The starting design is a nanobody of 112 residues, set against a bacterial DUF1353 domain-containing protein.

Target sequence: MWITDVHVTDVDGSFGDFMLEEALVYMDGNDKEWITPPLFVSDLSSIPALLRPFIPKTILGKAPWLHDYLYRTQPEGVTRKRADQLFKEGALDEGMPHWKSHIMYRGLRLGGWMAWRKNKKLISSGVA

Starting design: EVQLVESGGGLVQAGGSLRLSCVASGITIEGHELAWYRQPPGNERDWVATIYLDKTAYADSVKGRFTVSRDNAKNTLYLQMNSLEPEDTATYYCWDYDALIWGQGTLVTVSS

Backbone model:
């Protein structure tokens, strides 16, 4: 269940990056709160390019923001599978048709691992 | 080698203040989106504050008490913590969203 709406600003007119103006809050089915902090900047690149046409261009999706945040920060105890499940749950909760959410989920399972691995490798290399 | 090193943690009484520092080496933090996170004992790492360009944001639990800032000339991120409460006890980490680097953490203990 989405507690908040998405409010974004285009960063420096670049048209590639957007910034959250307010926190984005999702409550999952186990009553766990997932917070994407305000000021988080993203181009939503955690979603493979082949899947992006399935996301409505006229609606700023909430699920893509949480998904990108989890792929970027990889919090302790959060797997790539769990992040992809949260995309599916969040997309359904914001009105994505079941057939489309299933296709998106399957696509993320098959194609999201490169972004996750790249980010994990970068995060690990920064540990002294 | 790229790293972020936090300092300034310690033991303080409730109502007290501390200033945390996060010094970057091997990268320049100017223009980067930077944040503080904290991990209370036995709990998950929680977002505390973010600074990007001239904008700042805070978690509700610290708003009005904590101030994030940076000094680009010193390549350093700061967290000024005032009116500390026992619930603020945690290991504090700095994070660079652009470089995807965590600091090692600095422990803050607030006694009642």
């Amino acid at each position: 269940m989405w507690i908040t709406d998405v409010h974004v600003t285009d960063v420096d007119g670049s048209f590639g990056d957007f910034m959250l103006e307010e926190a984005l809050v999702y409550m999952d089915g186990n009553d766990k709160e997932w917070i994407t902090p305000p000021l988080f900047v993203s181009d939503l690149s955690s979603i493979p390019a082949l899947l992006r046409p399935f996301i409505p261009k006229t609606i700023l999706g909430k699920a893509p923001w949480l998904h990108d945040y989890l792929y970027r920060t990889q919090p302790e105890g959060v797997t790539r599978k769990r992040a992809d499940q949260l995309f599916k749950e969040g997309a359904l909760d914001e009105g994505m048709p079941h057939w489309k959410s299933h296709i998106m989920y399957r696509g993320l399972r098959l194609g999201g691992w490169m972004a996750w691995r790249k980010n994990k490798k970068l995060i690990s290399s920064g540990v002294a | 080698e790229v790293q972020l090193v936090e300092s300034g943690g310690g033991l303080v009484q409730a109502g007290g203040s501390l200033r945390l520092s996060c010094v970057a080496s091997g990268i320049t933090i100017e223009g980067h989106e930077l944040a503080w996170y904290r991990q209370p004992p036995g709990n998950e790492r929680d977002w505390v504050a973010t600074i990007y360009l001239d904008k700042t944001a805070y978690a509700d639990s610290v708003k009005g008490r904590f101030t994030v800032s940076r000094d680009n000339a010193k390549n350093t991120l700061y967290l000024q913590m005032n009116s500390l409460e026992p619930e603020d006890t945690a290991t504090y980490y700095c994070w660079d969203y652009d470089a995807l680097i965590w600091g090692q953490g600095t422990l803050v203990t607030v006694s009642s």

Residues are numbered sequentially along each chain, without an antibody numbering scheme. The structures and every change in binding described here are computational predictions, unconfirmed by measurement.

The binder's CDR1 and CDR2 meet the target around the strand running from Leu39 to Val41, while CDR3 reaches helices bearing Tyr69, Thr73, Asn119 and Leu122. The framework also takes part: its Tyr37 hydrogen-bonds to target Tyr69, its Glu44 forms a salt bridge with Lys32, and its Trp47 rests on Pro37 and Pro38. Throughout, mutated residues belong to the binder and their contact partners to the target.

## Candidate 1: Leu53 to Gly

Leu53, in CDR2, has no lasting contact with the target. With Gly in its place, the binder is predicted to outperform the starting design, and the mutation is carried forward. Gly53 makes no steady contact either, so contacts do not explain the gain. Glycine may let the loop adopt a more suitable backbone shape.

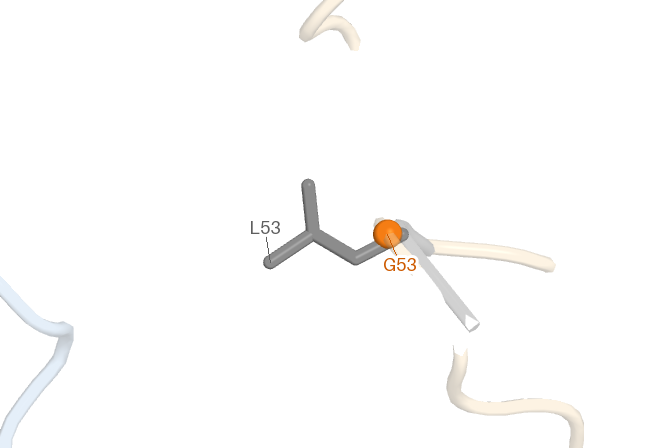
Leu53 to Gly, with the old side chain in gray and the new residue in orange; target residues, blue in the close-ups, are too distant to appear here. The close-ups each come from a single predicted structure, whose polar contacts are dashed; the text counts only contacts that most of the models share.

## Candidate 2: Glu33 to Asn, Lys55 to Arg

Glu33, in CDR1, lies against Val41 and hydrogen-bonds to its backbone, while Lys55, in CDR2, rests on Met19 and Leu39. As modelled, the pair of mutations is a gain for binding, and both are kept.

Asn33 retains the Val41 contacts and adds a hydrogen bond to the backbone of Leu39. An amide both donates and accepts hydrogen bonds, which suits an exposed strand edge. Arg55 leaves Met19, stays on Leu39 and forms a salt bridge with Glu21. Either mutation, or both, could account for the gain.

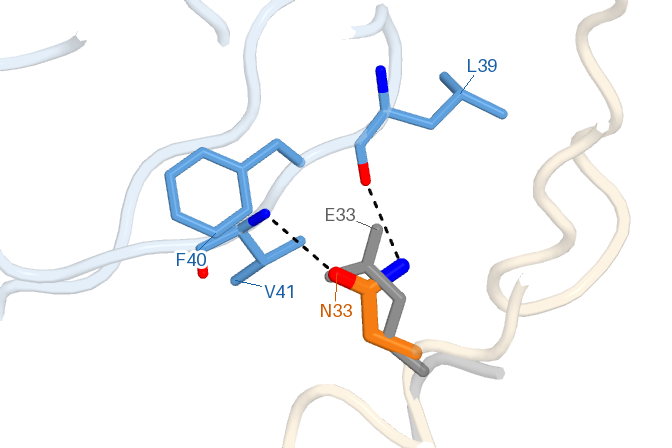
Glu33 to Asn beside target Leu39, Phe40 and Val41.

## Candidate 3: Tyr97 to Asn

Tyr97, in CDR3, sits against two aromatic residues, Phe40 and Tyr69. Applied to the best design so far, Asn is predicted to disfavor binding. It still touches Phe40 and hydrogen-bonds to the backbone of Val41, and its own backbone bonds to Arg72. However, the Tyr69 contact disappears, and binder Trp95 shifts from Ile123 to Arg72. The new hydrogen bonds apparently cannot replace the ring's packing.

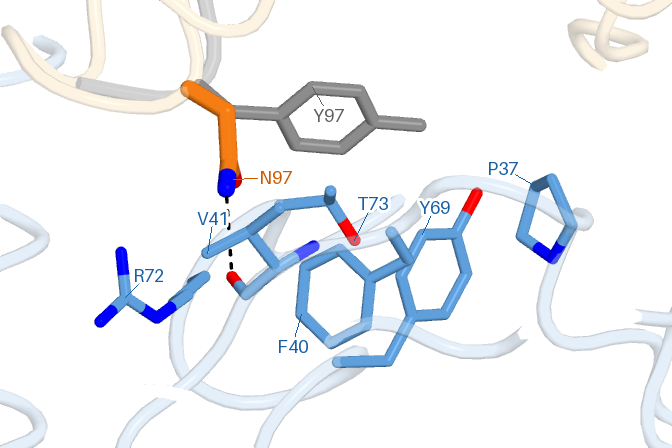
Tyr97 to Asn among target Phe40, Val41, Tyr69 and Arg72.

## Candidate 4: Asn33 to Leu, Thr50 to Trp

Asn33 bonds to the backbone of Leu39 and Val41, and Thr50, in CDR2, touches Leu39. The predicted result of changing both is severe impairment, with no reliable placement of the binder. Leucine's side chain cannot hydrogen-bond, and tryptophan may be too bulky for the space beside Leu39, but their effects cannot be separated.

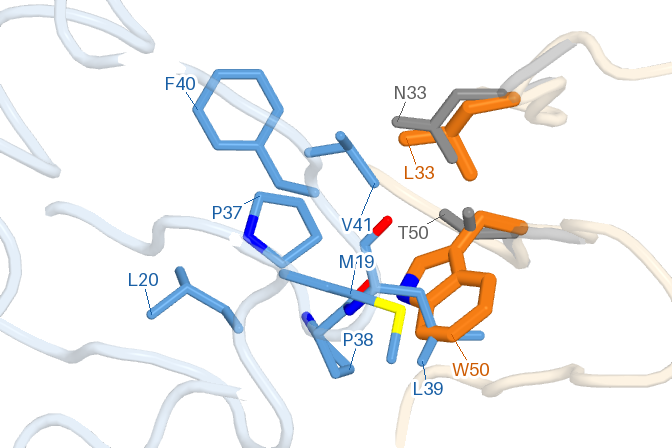
Asn33 to Leu and Thr50 to Trp, laid onto the earlier design's pose near target Leu39, Phe40 and Val41.

## Candidate 5: Asn33 to Met, Tyr52 to Leu

Asn33 holds the strand backbone, while Tyr52, in CDR2, covers Val11, Met19 and Val41. With Met and Leu in place, the binder is expected to fall far short of the best design so far. No dependable pose emerges. Losing the amide, the broad ring or both could plausibly loosen the hold around Val41.

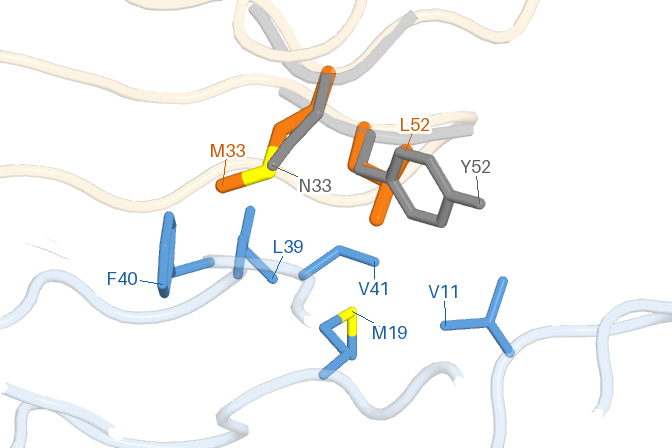
Asn33 to Met and Tyr52 to Leu, with target Val11, Met19, Leu39 and Val41.

## Candidate 6: Tyr97 to Arg

Tyr97 spans Phe40 and Tyr69. By prediction, replacing it with Arg is a loss for binding. Arg97 touches Phe40 and Val41 and bonds to the Val41 backbone, but it misses Tyr69 and brings a positive charge close to Arg72. Binder Asn33 also loses its hold on Val41, and Trp95 its contact with Ile123. Charge repulsion and disturbed neighbors probably add to the cost of removing the ring.

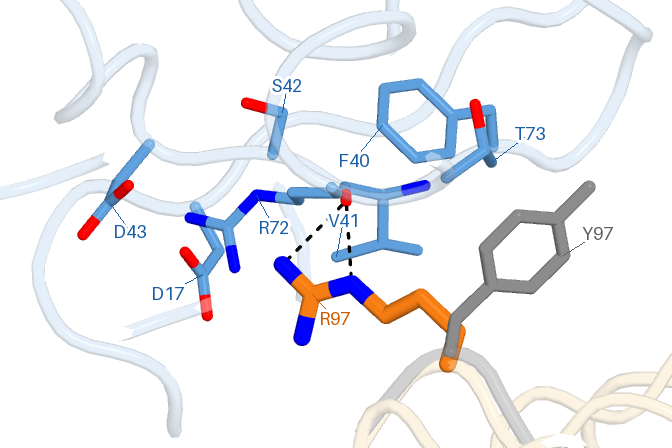
Tyr97 to Arg near target Phe40, Val41 and Arg72.

## Candidate 7: Tyr52 to Phe, Ile101 to Pro

Tyr52 lies over Val11, Met19 and Val41, and Ile101, in CDR3, touches Gly126. Together, the two mutations disfavor binding in the model. Phe52 keeps all three partners, whereas Pro101 meets Ser125 instead. Binder Tyr97 loses Tyr69, and Trp95 trades Ile123 for Arg72. This pattern suggests that proline's rigid backbone rearranges CDR3, although a cost from the missing hydroxyl at 52 cannot be excluded.

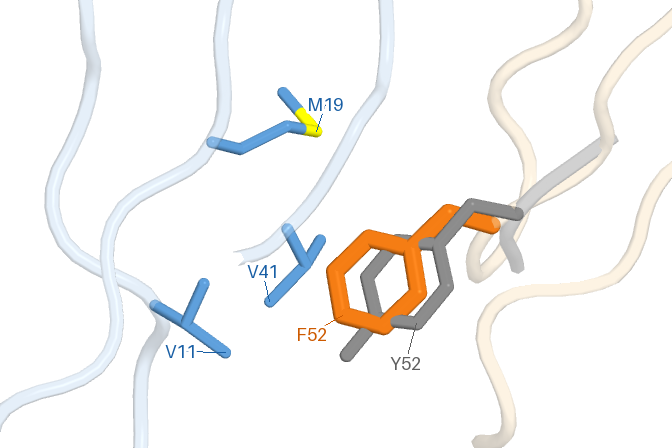
Tyr52 to Phe against target Val11, Met19 and Val41.

## Candidate 8: Arg55 to Gly, Tyr97 to Leu

Arg55 pairs with Glu21 and leans on Leu39, while Tyr97 contacts Phe40 and Tyr69. What follows from the two mutations is a large predicted impairment, and the binder's position becomes uncertain. Removing a salt bridge and an aromatic ring at once may weaken two separate parts of the interface.

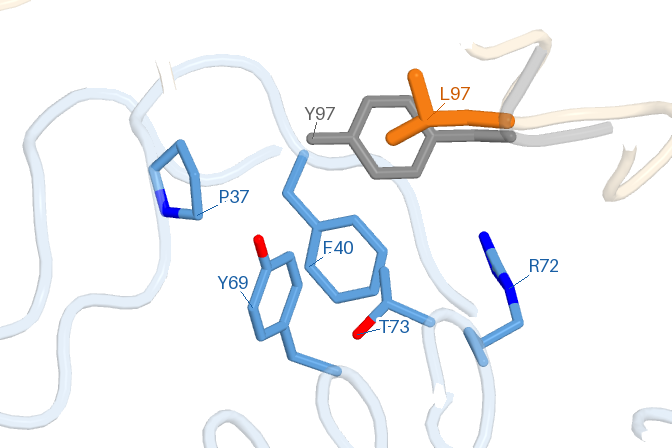
Tyr97 to Leu, laid onto the earlier design's pose near target Phe40, Tyr69 and Arg72.

## Candidate 9: Arg55 to Tyr, Leu100 to Arg

Arg55 contacts Glu21 and Leu39, and Leu100, in CDR3, now nestles against Arg72, Asn119 and Leu122. With both mutations in place, the binder is predicted to underperform the best design so far.

Tyr55 lies on Met19 and Leu39 without a salt bridge. Arg100 touches Arg72 and Leu122, hydrogen-bonds to Asn119 and makes a backbone-to-backbone bond with Ile123, while binder Trp95 gains contact with Arg72. These additions seem to be outweighed by the lost ion pair, the like charge next to Arg72, or both.

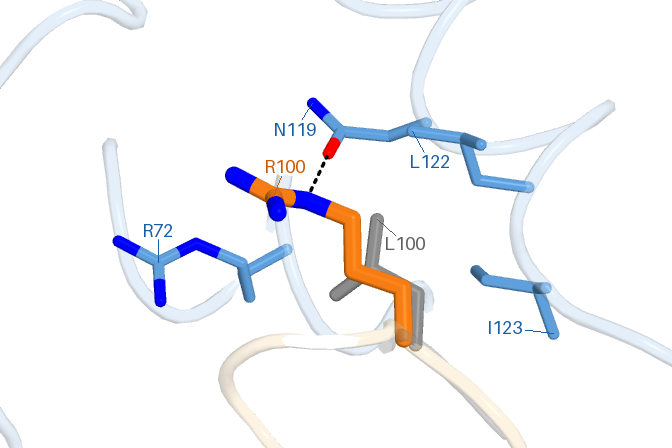
Leu100 to Arg among target Arg72, Asn119, Leu122 and Ile123.

## Candidate 10: Ala57 to Val, Ile101 to Leu

Ala57, in CDR2, fits against Pro38 and Leu39, and Ile101 touches Gly126. In the calculation, this pair is a major loss for binding, leaving no trustworthy pose. Valine adds two methyl groups where room may be scarce, while leucine only changes the branching at 101. Crowding at 57 is plausible, though this candidate alone cannot establish it.

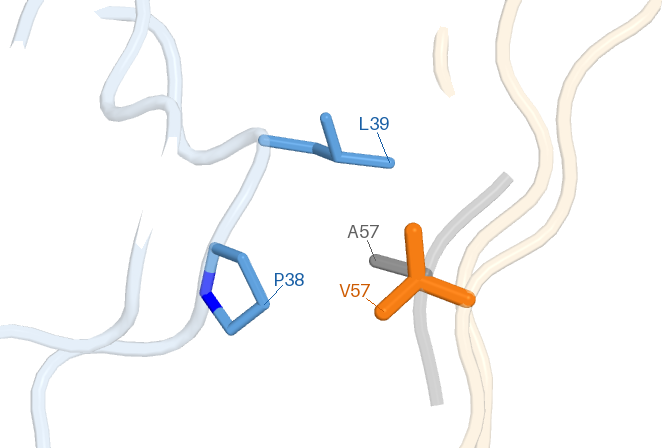
Ala57 to Val beside target Pro38 and Leu39.

## Candidate 11: Thr50 to Arg, Leu100 to Ala

Thr50 touches Leu39, and Leu100 contacts Arg72, Asn119 and Leu122. Applied to the best design so far, these mutations are expected to disfavor binding strongly. The model cannot place the binder with confidence. A long, charged side chain may fit poorly by Leu39, and alanine may leave a gap against the helices.

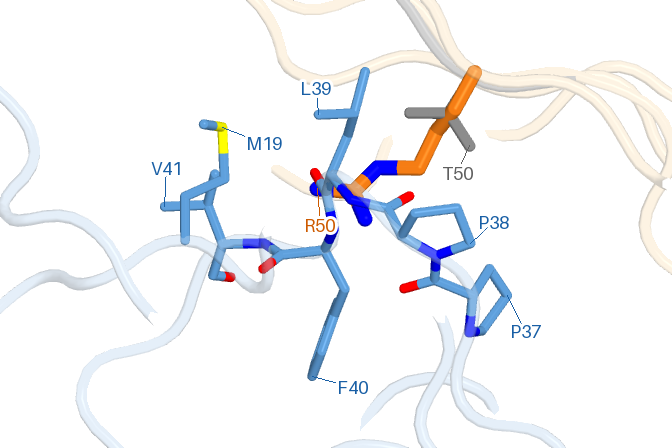
Thr50 to Arg, laid onto the earlier design's pose near target Met19, Pro38 and Leu39.

## Candidate 12: Arg55 to Lys, Tyr97 to Ile

Arg55 reaches Glu21 and Leu39, while Tyr97 rests on Phe40 and Tyr69. The computed consequence of replacing them is a large impairment.

Lys55 returns to Met19 and Leu39, forming no salt bridge despite its charge. Ile97 keeps Phe40 and bonds through its backbone to Arg72, but loses Tyr69. Binder Asn33 also lets go of Val41, and Trp95 of Ile123. Preserving charge at one position and hydrophobicity at the other seems insufficient when the shapes change.

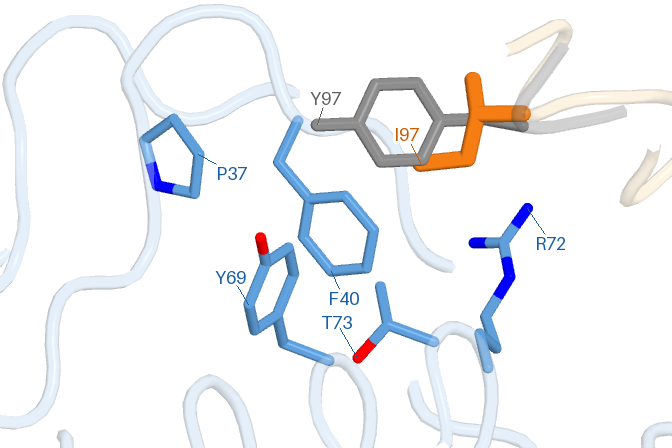
Tyr97 to Ile near target Phe40, Tyr69 and Arg72.

## Candidate 13: Ala57 to Phe, Leu100 to Arg

Ala57 sits against Pro38 and Leu39, and Leu100 against Arg72, Asn119 and Leu122. With Phe and Arg in place, the binder is predicted to perform far worse than the best design so far, and its pose is unresolved. Arg100 allowed a defined complex in candidate 9, so suspicion falls on the bulky ring at 57, without proof that it acts alone.

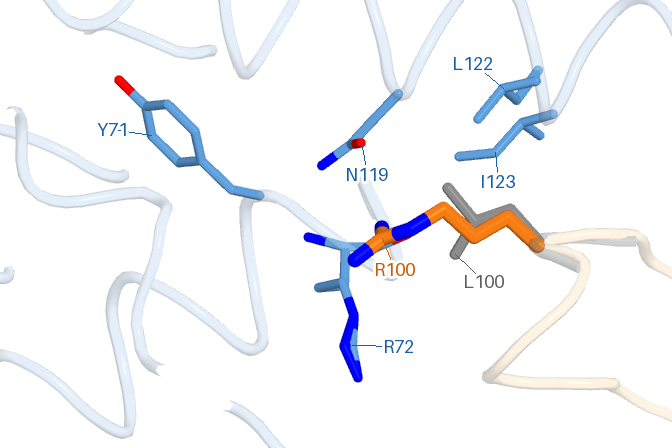
Leu100 to Arg, laid onto the earlier design's pose near target Arg72, Asn119 and Leu122.

## Candidate 14: Tyr97 to Phe, Ile101 to Ala

Tyr97 contacts Phe40 and Tyr69, and Ile101 contacts Gly126. According to the model, these mutations are a gain for binding, and both are carried forward.

Phe97 keeps both aromatic partners and adds a hydrogen bond from its backbone to Arg72. That bond also appears with Asn97 and Ile97, so it is probably insufficient without the ring. Ala101 has no steady partner, suggesting that the Gly126 contact is dispensable. The gain cannot be assigned to either mutation alone.

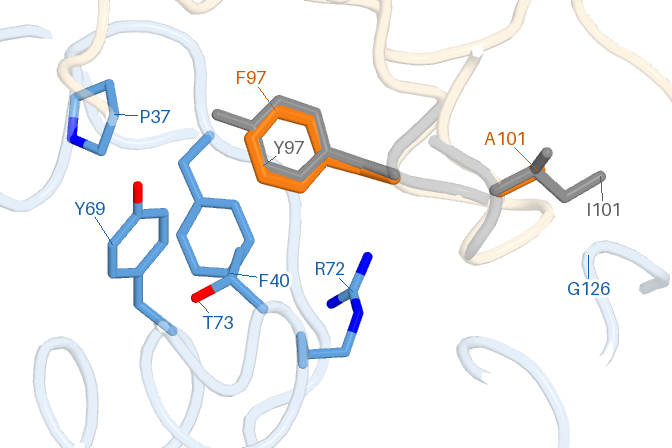
Tyr97 to Phe and Ile101 to Ala, with target Phe40, Tyr69, Arg72 and Gly126.

## Candidate 15: Ala57 to Val

Ala57 still lies against Pro38 and Leu39. Applied alone to the best design so far, Val is predicted to disfavor binding sharply. It touches the same two residues, so the identity of its partners does not explain the loss. The likeliest reading is a fit too tight for a branched side chain, which agrees with candidates 10 and 13.

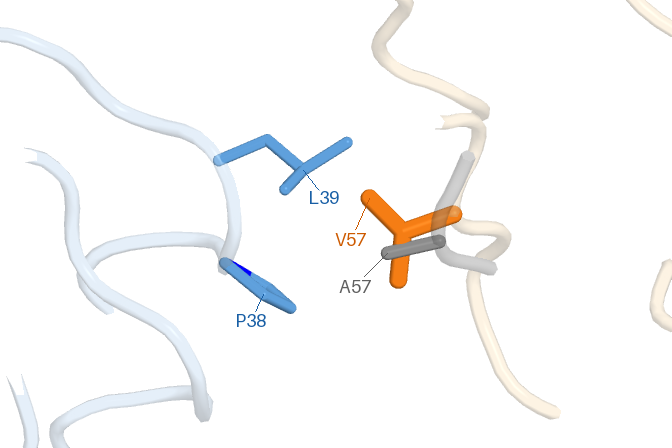
Ala57 to Val against target Pro38 and Leu39.

## Candidate 16: Tyr52 to Val, Trp95 to Tyr

Tyr52 covers Val11, Met19 and Val41, while Trp95, in CDR3, lies on Thr73 and Ile123. What follows from making both smaller is a predicted impairment. Val52 reaches only Leu39, and Tyr95 exchanges its packing for a hydrogen bond to the backbone of Arg72. One polar contact probably cannot repay the surface lost at the two sites.

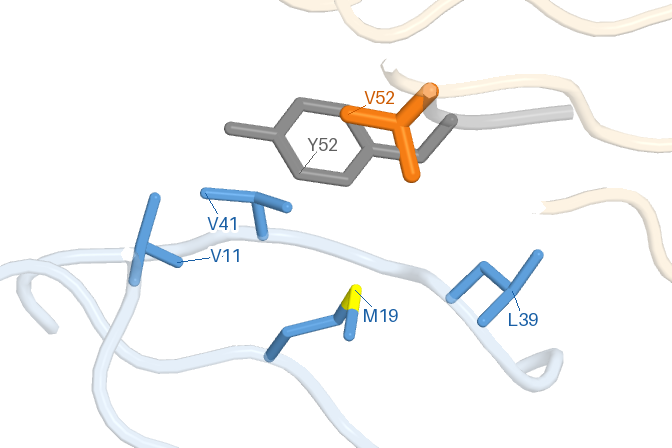
Tyr52 to Val, with target Val11, Met19, Leu39 and Val41.

## Candidate 17: Ala99 to Leu, Leu100 to Ile

Ala99, in CDR3, has no consistent partner, and Leu100 touches Arg72, Asn119 and Leu122. With these mutations, the binder roughly matches the best design so far in predicted binding, and they are not adopted. Leu99 only grazes Leu122. Ile100 keeps all three partners and adds Ile123, while binder Trp95 picks up Arg72. This patch appears to tolerate a similar hydrophobic side chain without rewarding the extra contacts.

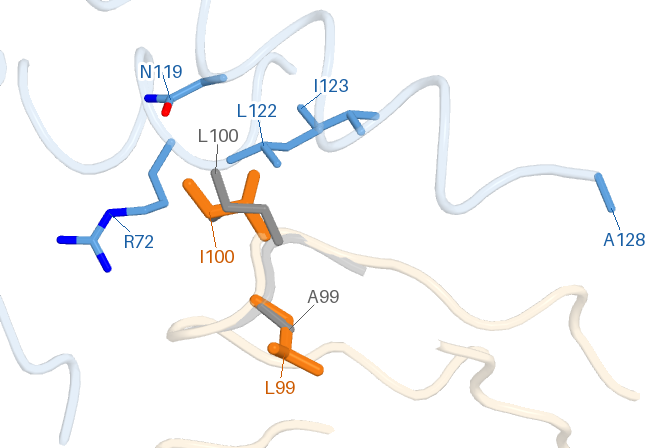
Ala99 to Leu and Leu100 to Ile near target Arg72, Asn119, Leu122 and Ile123.

## Candidate 18: Asn33 to Leu, Arg55 to Lys

Asn33 bonds to the backbone of Leu39 and Val41, and Arg55 pairs with Glu21 while touching Leu39. As computed, changing both is a heavy loss for binding.

Leu33 lies along Leu39, Phe40 and Val41 but makes no hydrogen bonds. Lys55 settles on Met19 and Leu39 without the salt bridge, and binder Leu100 loses Arg72. Nonpolar contact seems a poor substitute for these polar links, particularly if leucine covers backbone groups and leaves them unpaired.

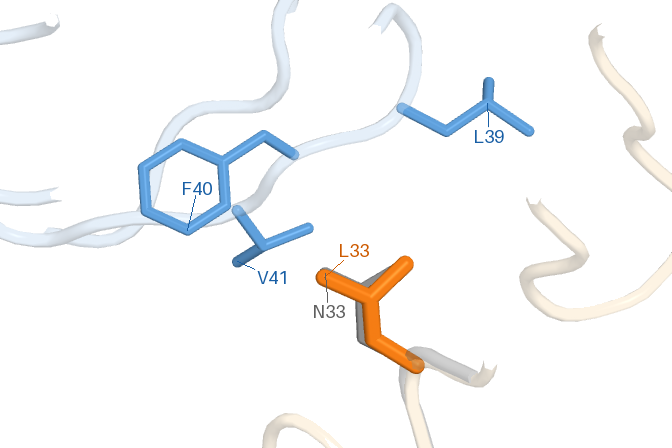
Asn33 to Leu along target Leu39, Phe40 and Val41.

## What the target asks of a binder

The best design overall is candidate 14, which carries Glu33 to Asn, Leu53 to Gly, Lys55 to Arg, Tyr97 to Phe and Ile101 to Ala. Its interface is modelled with confidence, and it is predicted to bind far better than the starting design.

Final design: EVQLVESGGGLVQAGGSLRLSCVASGITIEGHNLAWYRQPPGNERDWVATIYGDRTAYADSVKGRFTVSRDNAKNTLYLQMNSLEPEDTATYYCWDFDALAWGQGTLVTVSS

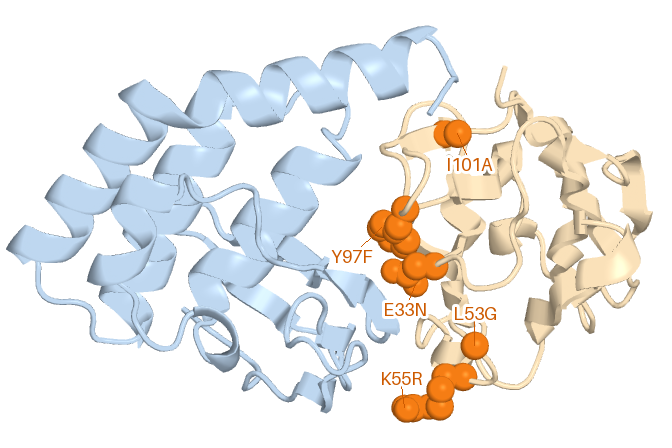
The final complex, with the target in pale blue, the binder in pale orange and the side chains that differ from the start as orange spheres.

Along the target's Leu39 to Val41 strand, the predictions favor a small amide at binder position 33 to pair with the backbone, and Arg55 to reach Glu21. They favor Ala57 against Pro38 and Leu39, a compact Thr50, and a ring at 52 over Val11, Met19 and Val41. Gly53 is preferred to leucine despite making no steady contact.

In CDR3, they favor an aromatic ring at 97 against Phe40 and Tyr69, Trp95 on Thr73 and Ile123, and Leu or Ile at 100, while 101 can be small. Framework Tyr37, Glu44 and Trp47 keep their contacts but are never varied, so their importance is untested.

The clearest predicted liabilities, each shown by single mutations, are added bulk at 57 and loss of the ring at 97. Paired mutations also argue against hydrophobic residues at 33, large ones at 50, proline at 101, giving up the Glu21 salt bridge and placing positive charge beside the target's Arg72.